User: The target is a GCN5-related N-acetyltransferase from the Terrabacteria group.

Target sequence: MNIRCESPQDYLAIAEVNTLAFGQDNEAKLIAKIRCSDRYIPELSVVAEIDNFVVGHILFSYIDLVGQETLKVLGLAPLAIHPQFQNQGIGSALVKAGLAIAETKKAPLVIVLGHPHFYSRFGFQSSSVYEIESPFPVPEDVFMVKLLKSYQERYKGKVVYPSAFNEV

Starting nanobody, numbered sequentially along the chain: EVQLVESGGGLVQPGGSLTLSCAASGFTSNARGSAWYRQAPGKKRELVAGVFLFGFPYYMDSVKGRFTISRDNAKNSVYLQMNSLRAEDTAVYYCAAFINLTTDKLYWGQGTLVTVSS

In silico complex, binder last:
């Protein structure tokens, strides 16, 4: 299994694995819109490859944290594993690789909306513990934050997703 | 205007099953999240199950393994399959949706009563 940053040659395969994993094309459309925006971070669109086939994909991109000031943080979305390759640790490998790259870029934190049982293994916790609020009314345990080394206590407020997330 | 219409409630014996449906209209795009809440007499409304951003489901602990939420984007509908029903599942069930991640507006249906009784 090879974990690497995406390249333009991967774009169709990434769209396919996201479509298969989610059963819809909204996530593939989101990824394409983010690539055309100032929120895109090429090194944080990461693929898992087996035998030259993309079997998994994860994207981290800039989102806003709005409080006393507007701060840029990372949002993790989407994470897709090809249905025939699930339960082989591919999702875990992608999350770990993405978090390591986020650290090298000195990002302060990562936000995810997802399964608490899966993400808690990587040190994600309910964001409300750190006074970081979800933009919509979801259970506290599904809207989570991972604090990174560059985190500071001033990173508080309400998460605001860019418009691409409403356009798909 | 956004409208959510629930159906499928009724009277059922313990151990029985019901399927709740929620049809949505008045959106220009699919909802960003859909959920089922319930409220028993004298209790606060609580989240039962949700299908949130990127389509993965969430369930409260007491219904895991018994309830299944699903969404049909073509029909703009969300469903709650309720199996192995218990007396404590008796409540008015509400469909809820949010369509915009830049606002916190939550839309509600009128509710459908589920009664689990011998």
């Amino acid at each position: 299994m090879n974990i690497r940053c995406e390249s333009p040659q991967d774009y169709l395969a990434i769209a396919e694995v996201n479509t298969l994993a989610f059963g819809q094309d909204n996530e593939a459309k989101l990824i394409a819109k983010i690539r055309c925006s100032d929120r895109y971070i090429p090194e944080l669109s990461v693929v898992a490859e087996i035998d030259n086939f993309v079997v998994g994909h994860i994207l981290f991109s800039y989102i806003d944290l709005v409080g006393q000031e507007t701060l840029k943080v990372l949002g993790l979305a989407p994470l897709a594993i090809h249905p025939q390759f699930q339960n082989q640790g591919i999702g875990s490998a992608l999350v770990k690789a993405g978090l390591a790259i986020a650290e090298t870029k000195k990002a302060p934190l990562v936000i995810v909306l997802g399964h608490p049982h899966f993400y808690s293994r990587f040190g994600f916790q309910s964001s409300s513990v750190y006074e970081i609020e979800s933009p919509f009314p979801v259970p506290e345990d599904v809207f989570m934050v991972k604090l990174l080394k560059s985190y500071q206590e001033r990173y508080k407020g309400k998460v605001v997703y860019p418009s691409a997330f409403n356009e798909v | 205007e956004v409208q959510l219409v629930e159906s499928g409630g009724g009277l059922v014996q313990p151990g029985g099953s019901l399927t709740l449906s929620c049809a949505a209209s008045g959106f220009t795009s699919n909802a960003r999240g859909s959920a089922w809440y319930r409220q028993a007499p004298g209790k606060k409304r609580e989240l039962v199950a949700g299908v949130f951003l990127f389509g993965f489901p969430y369930y409260m602990d007491s219904v895991k393994g018994r309830f299944t939420i699903s969404r049909d984007n073509a029909k703009n509908s969300v469903y709650l399959q309720m199996n192995s029903l218990r007396a404590e599942d008796t409540a008015v069930y509400y469909c809820a949706a949010f369509i915009n991640l830049t606002t916190d507006k939550l839309y509600w249906g009128q509710g459908t009563l589920v009664t689990v009784s011998s």

Advisor: All structures and binding effects here are computed predictions, not measurements.

User: Tell me if R32K in the nanobody's CDR1 compromises binding.

Advisor: It doesn't; it is predicted to strengthen it. R32 only grazes target N26, F165, N166 and V168, whereas K32 rests against N166 and hydrogen-bonds to its backbone. The shorter lysine probably places its charge better, outweighing lost contacts of binder F52 with target L113 and binder L101 with target Y161. This mutant becomes the working design.

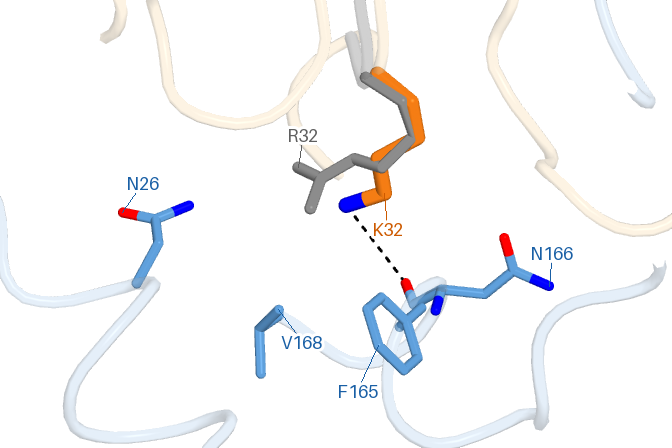
R32K beside target N26, F165, N166 and V168, with the old side chain gray, the new one orange and target residues blue. Only one of the repeated predictions is pictured each time, with dashes for its possible hydrogen bonds; the text goes by what most predictions agree on, which may be fewer bonds.

User: Rank T102N against the working design: which binds more strongly?

Advisor: The mutant is predicted to be stronger. In CDR3, T102 hardly reaches target N166, while N102 lies against target V160 and Y161 and hydrogen-bonds to the Y161 backbone. The amide's longer polar reach seems to suit that exposed backbone, although binder D104 loses its salt bridge to target K158. The substitution is kept.

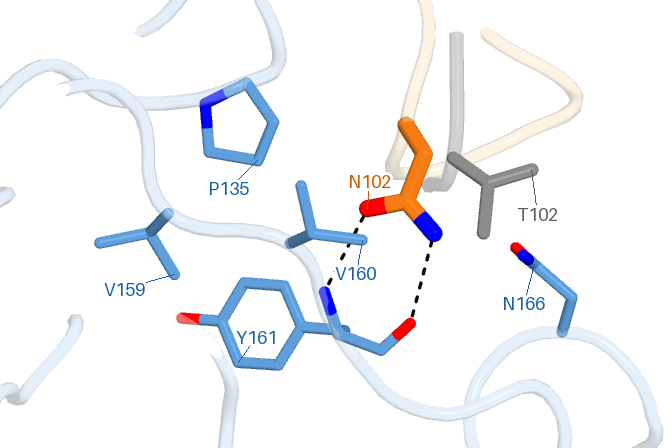
T102N with target V160, Y161 and N166.

User: How does D104N stack up against the working design?

Advisor: Roughly level in predicted binding. D104 in CDR3 brushes target P135 and P137, and N104 adds only a faint touch on F136. With the salt bridge already gone, the charge probably has little left to contribute. The working design keeps D104.

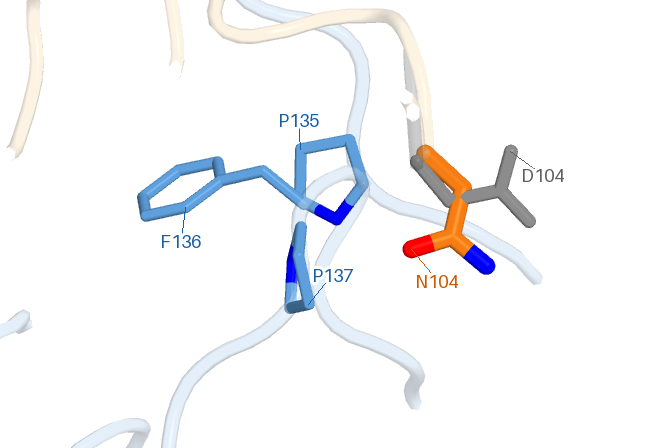
D104N near target P135, F136 and P137.

User: Are S29L and N100D together harmful or helpful to the complex?

Advisor: Helpful, according to the prediction. Position 29 in CDR1 has no stable target contact either way, and D100 in CDR3 hydrogen-bonds to target N166 just as N100 does. Elsewhere, binder R71 gains a hydrogen bond to the backbone of target F22, while binder K32 loses one to the backbone of target V168. The benefit may be indirect, and neither substitution can be credited alone. Both join the working design.

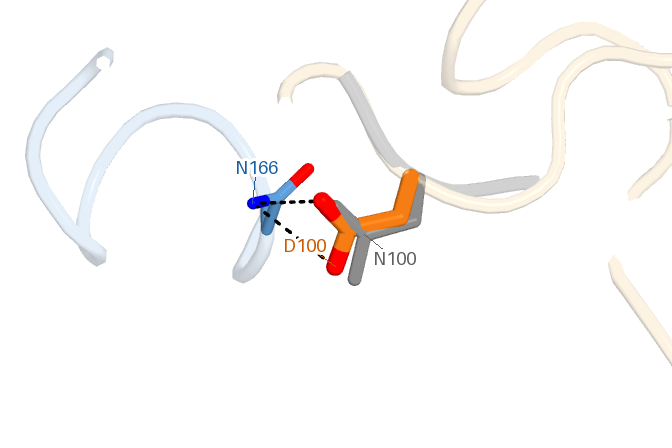
N100D beside target N166.

User: How would you characterise the impact of I99V on the bound state?

Advisor: The modelled bound state is destabilised. Neither residue at this CDR3 position has a steady hold on the target, but binder R71 loses its bond to target F22. Removing a methyl group may weaken the loop's internal support, though the contacts don't establish that. I99 stays.

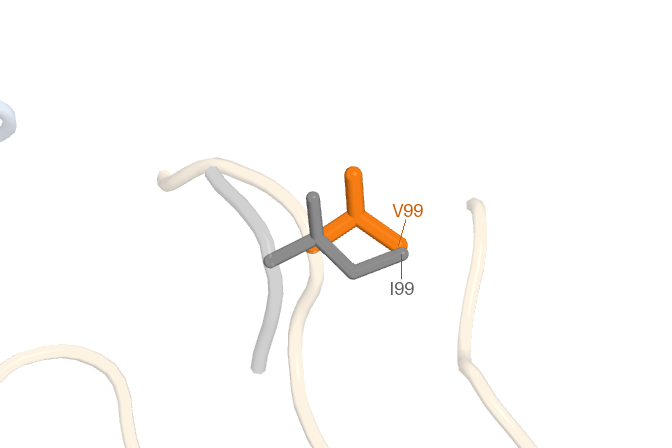
I99V, with no target residue close enough to draw.

User: Classify the effect of F54S on affinity: enhancing, neutral or detrimental?

Advisor: Strongly detrimental, as predicted. F54 in CDR2 nestles among target F22, E27, L30, A77 and F165. A small, polar serine would presumably leave this largely hydrophobic pocket unfilled, but the mutant cannot be placed reliably, so its contacts are unknown. F54 is retained.

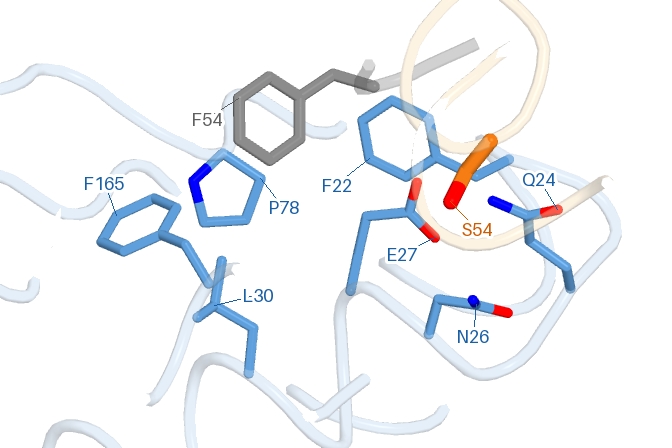
F54S overlaid on the working design's pose, near target F22, E27, L30 and F165.

User: Does F98Q compromise binding?

Advisor: Yes, predicted binding is badly compromised. F98 in CDR3 sits against target F136 and P137. Q98 still meets F136 and adds a hydrogen bond to the target P135 backbone, but the nanobody shifts. Some contacts form, including binder A35 with target F136, while binder K32, F52 and Y58 lose their packing against target N166, P139 and V142, respectively. A hydrogen bond seems a poor trade for the ring's broad nonpolar surface, and F98 stays.

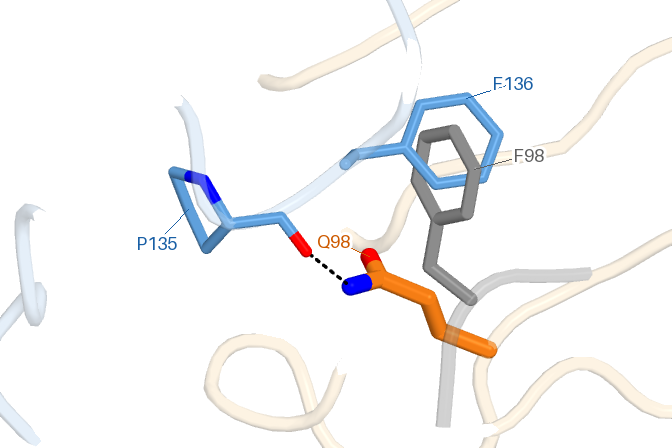
F98Q near target P135 and F136, with the old binder overlaid on the new pose.

User: Which binds more strongly, the G33I mutant or the working design?

Advisor: The working design, by a wide predicted margin. G33 in CDR1 makes no lasting target contact, whereas I33 reaches target F136. Despite a few other new contacts, binder K32 no longer rests against target N166, and binder R71 and N73 lose hydrogen bonds to target F22 and Q24. The branched side chain may crowd the interface or restrict a backbone shape that glycine allows. G33 remains.

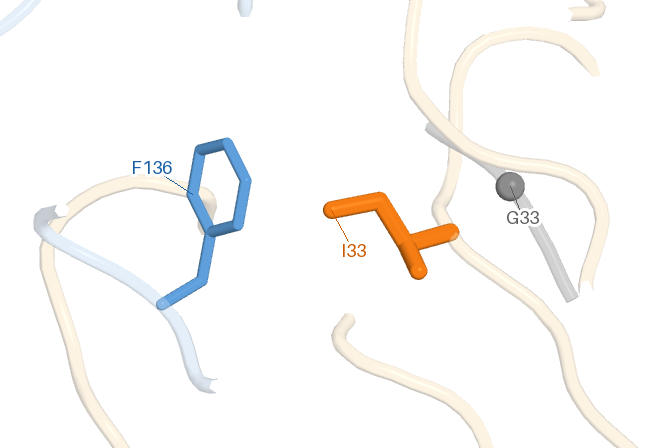
G33I beside target F136.

User: How does F98K compare with the working design?

Advisor: Far behind it in predicted binding. K98 hydrogen-bonds to the target P135 backbone but gives up the ring's packing against F136 and P137. Binder F52 trades target P139 for P137, and binder Y58 leaves target V142. As with glutamine, a polar tip apparently cannot replace the aromatic face, so lysine is not adopted.

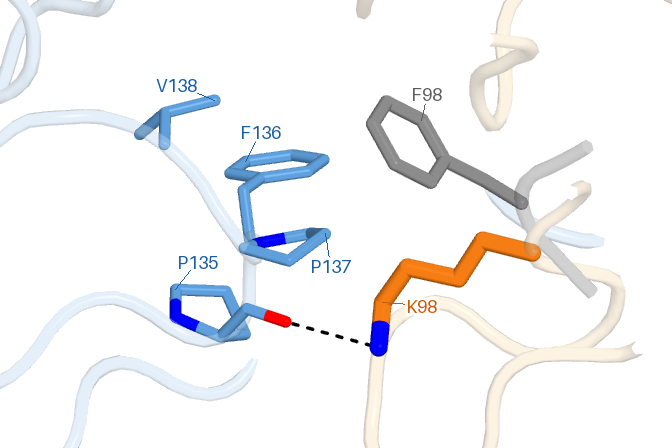
F98K with target P135, F136, P137 and V138.

User: Is combining F54S with F98Q helpful or harmful?

Advisor: Very harmful in the prediction. The pair removes one ring from the pocket around target L30 and another from target F136 and P137. No trustworthy arrangement emerges to show new contacts, but the result agrees with each substitution's effect alone. Neither is carried forward.

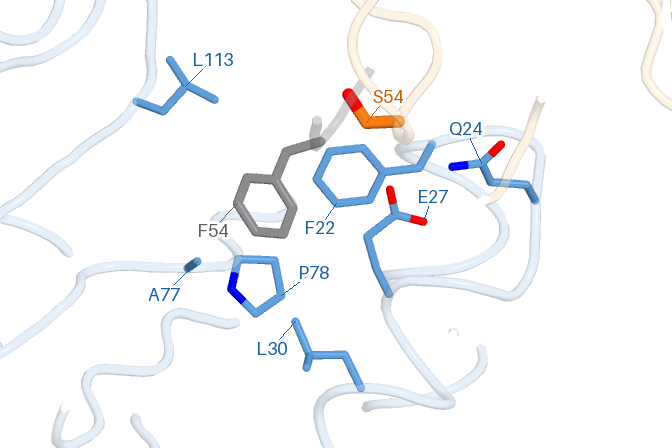
F54S in the double mutant, overlaid on the working design's pose near target F22, E27, L30 and A77.

User: What does L106M do to the bound state?

Advisor: It is predicted to destabilise it greatly. Both leucine and methionine at this CDR3 position lie against target P137. Binder L53 gains contact with target L113, and binder R71 loses its bond to target F22. These changes don't readily explain so large a drop, though branched leucine may fit more firmly than flexible methionine. L106 stays.

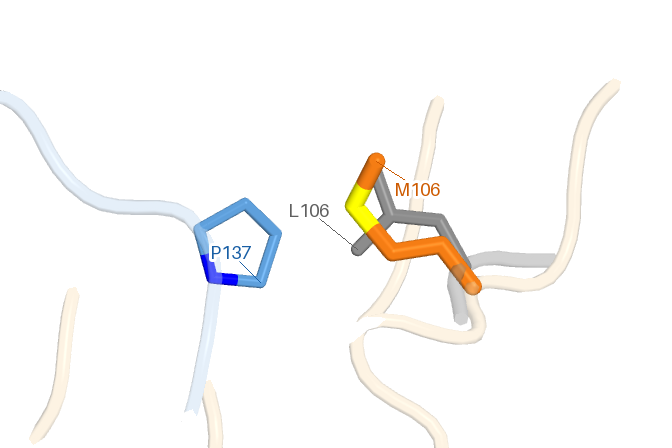
L106M beside target P137.

User: Is G33I with F54S enhancing, neutral or detrimental for affinity?

Advisor: Severely detrimental to computed affinity. I33 again picks up target F136, while S54 keeps only target F22, losing E27, L30, A77 and F165. The nanobody repositions, with binder F52 moving from target P139 to L113 and F136. Each substitution is damaging alone, and the added bulk at 33 apparently cannot offset the vacated pocket. Both are set aside.

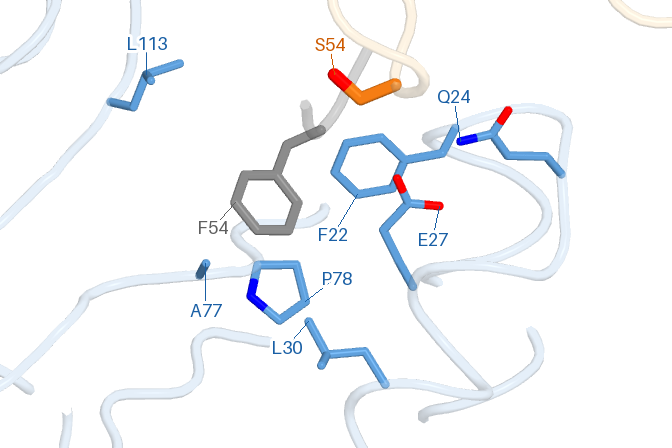
F54S in the mutant also carrying G33I, near target F22, E27, L30 and A77.

User: Tell me if G33I with I99V compromises binding.

Advisor: Yes, expected binding falls sharply. I33 gains target F136, and position 99 still has no stable target contact. The losses at binder K32, R71 and N73 match those of G33I alone, suggesting that a smaller residue at 99 does not relieve the disturbance. The working design is unchanged.

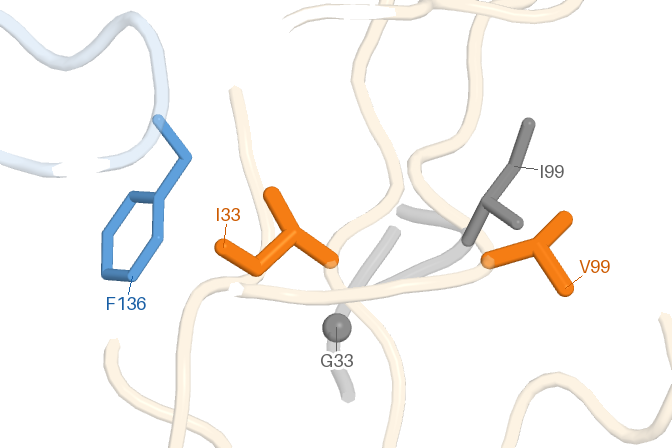
G33I and I99V with target F136.

User: Rank F54L against the working design.

Advisor: The working design is predicted to bind much more strongly. L54 keeps target E27, L30 and A77 and adds P78, but loses F22 and F165, the two aromatic partners of F54. Binder R71 also loses its bond to target F22. Hydrophobicity alone thus seems insufficient, and the pocket probably favors a ring that can span its aromatic walls. F54 stays.

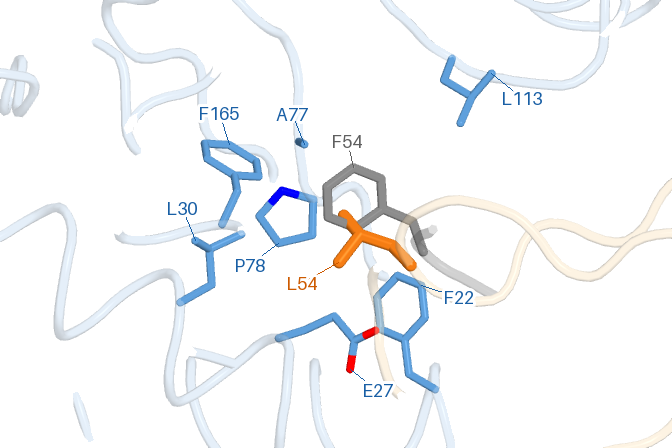
F54L among target F22, E27, L30, A77, P78 and F165.

User: How does A31P with F54S stack up?

Advisor: Far behind the working design in the prediction. A31 in CDR1 only skims target N26 and V168, while F54 occupies the pocket. The mutant's placement is too uncertain to describe its contacts. Because F54S alone causes a large drop, proline's own effect cannot be judged. Neither is kept.

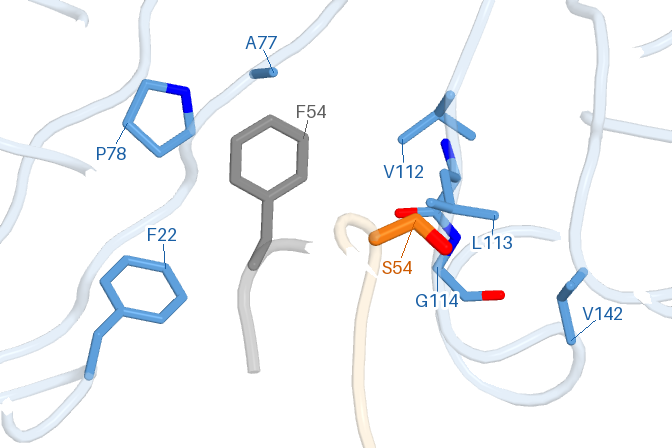
F54S in the mutant also carrying A31P, overlaid on the working design's pose near target F22, A77, P78 and L113.

User: Are Y58F and L101F together harmful or helpful?

Advisor: Harmful to the modelled complex. Without its hydroxyl, CDR2 residue 58 keeps target P139 but exchanges V142 for V138. In CDR3, F101 preserves leucine's contacts with target F136 and F165 and its backbone's hydrogen bond to target N166, and adds Y161. However, binder F98 loses target F136, and binder F52 leaves target P139 for L113 and F136. The larger ring may displace its neighbours, but neither substitution is tested alone. Y58 and L101 remain.

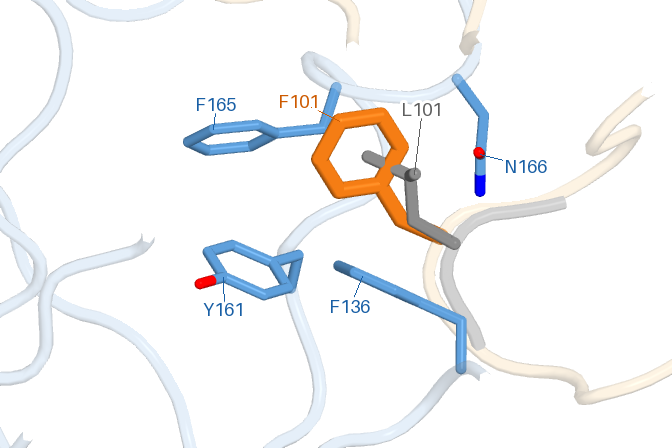
L101F with target F136, Y161, F165 and N166.

User: How would you characterise the effect of K32I on the bound state?

Advisor: The predicted bound state is greatly destabilised. K32 lies against target N166 and hydrogen-bonds to its backbone, whereas I32 scarcely reaches it. Binder R71 also loses its bond to target F22. Isoleucine's side chain cannot donate a hydrogen bond, and arginine also fares worse than lysine, so both a donor and a suitable shape seem to matter. K32 stays.

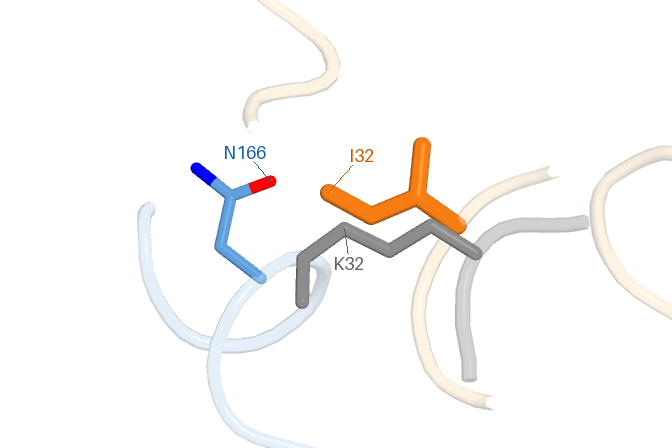
K32I beside target N166.

User: Which design is best overall, and what does this target want from a binder?

Advisor: The best carries S29L, R32K, N100D and T102N. It is predicted to bind far better than the starting nanobody, with a confidently modelled interface.

Final sequence: EVQLVESGGGLVQPGGSLTLSCAASGFTLNAKGSAWYRQAPGKKRELVAGVFLFGFPYYMDSVKGRFTISRDNAKNSVYLQMNSLRAEDTAVYYCAAFIDLNTDKLYWGQGTLVTVSS

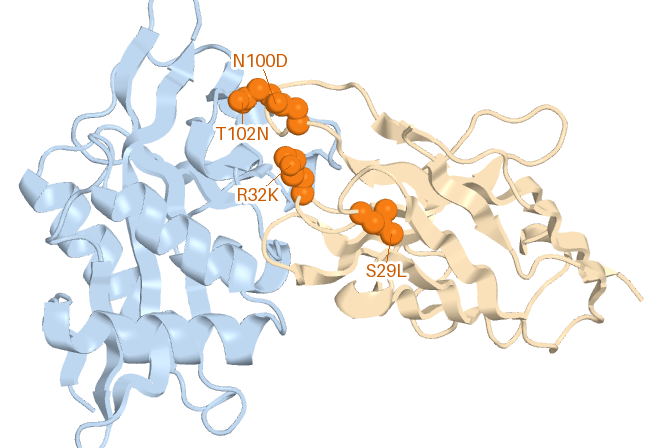
The final complex, with the target pale blue, the binder pale orange and side chains that differ from the start as orange spheres.

The predictions favor two aromatic anchors on the binder: F54 in the pocket lined by target F22, L30, A77 and F165, and F98 against target F136 and P137. Around them, binder L47, F52, F56, Y58, L101 and L106 cover largely nonpolar surface, much of it between target F136 and V142.

They also favor polar side chains that reach the target's backbone, with lysine at 32 bonding to target N166 and asparagine at 102 to target Y161. Binder D100 also bonds to N166, though its benefit is seen only alongside S29L. The nanobody's framework contributes through R71 and N73 at target F22 and Q24, and the bond from R71 to F22 disappears in many poorer mutants. The charge at binder 104 appears dispensable once N102 is present.

The predictions disfavor serine or leucine at binder 54, polar replacements at 98, isoleucine at 32 or 33, and even the conservative I99V, L106M and paired Y58F and L101F. They favor new contacts that leave the aromatic anchors and most surrounding hydrogen bonds in place.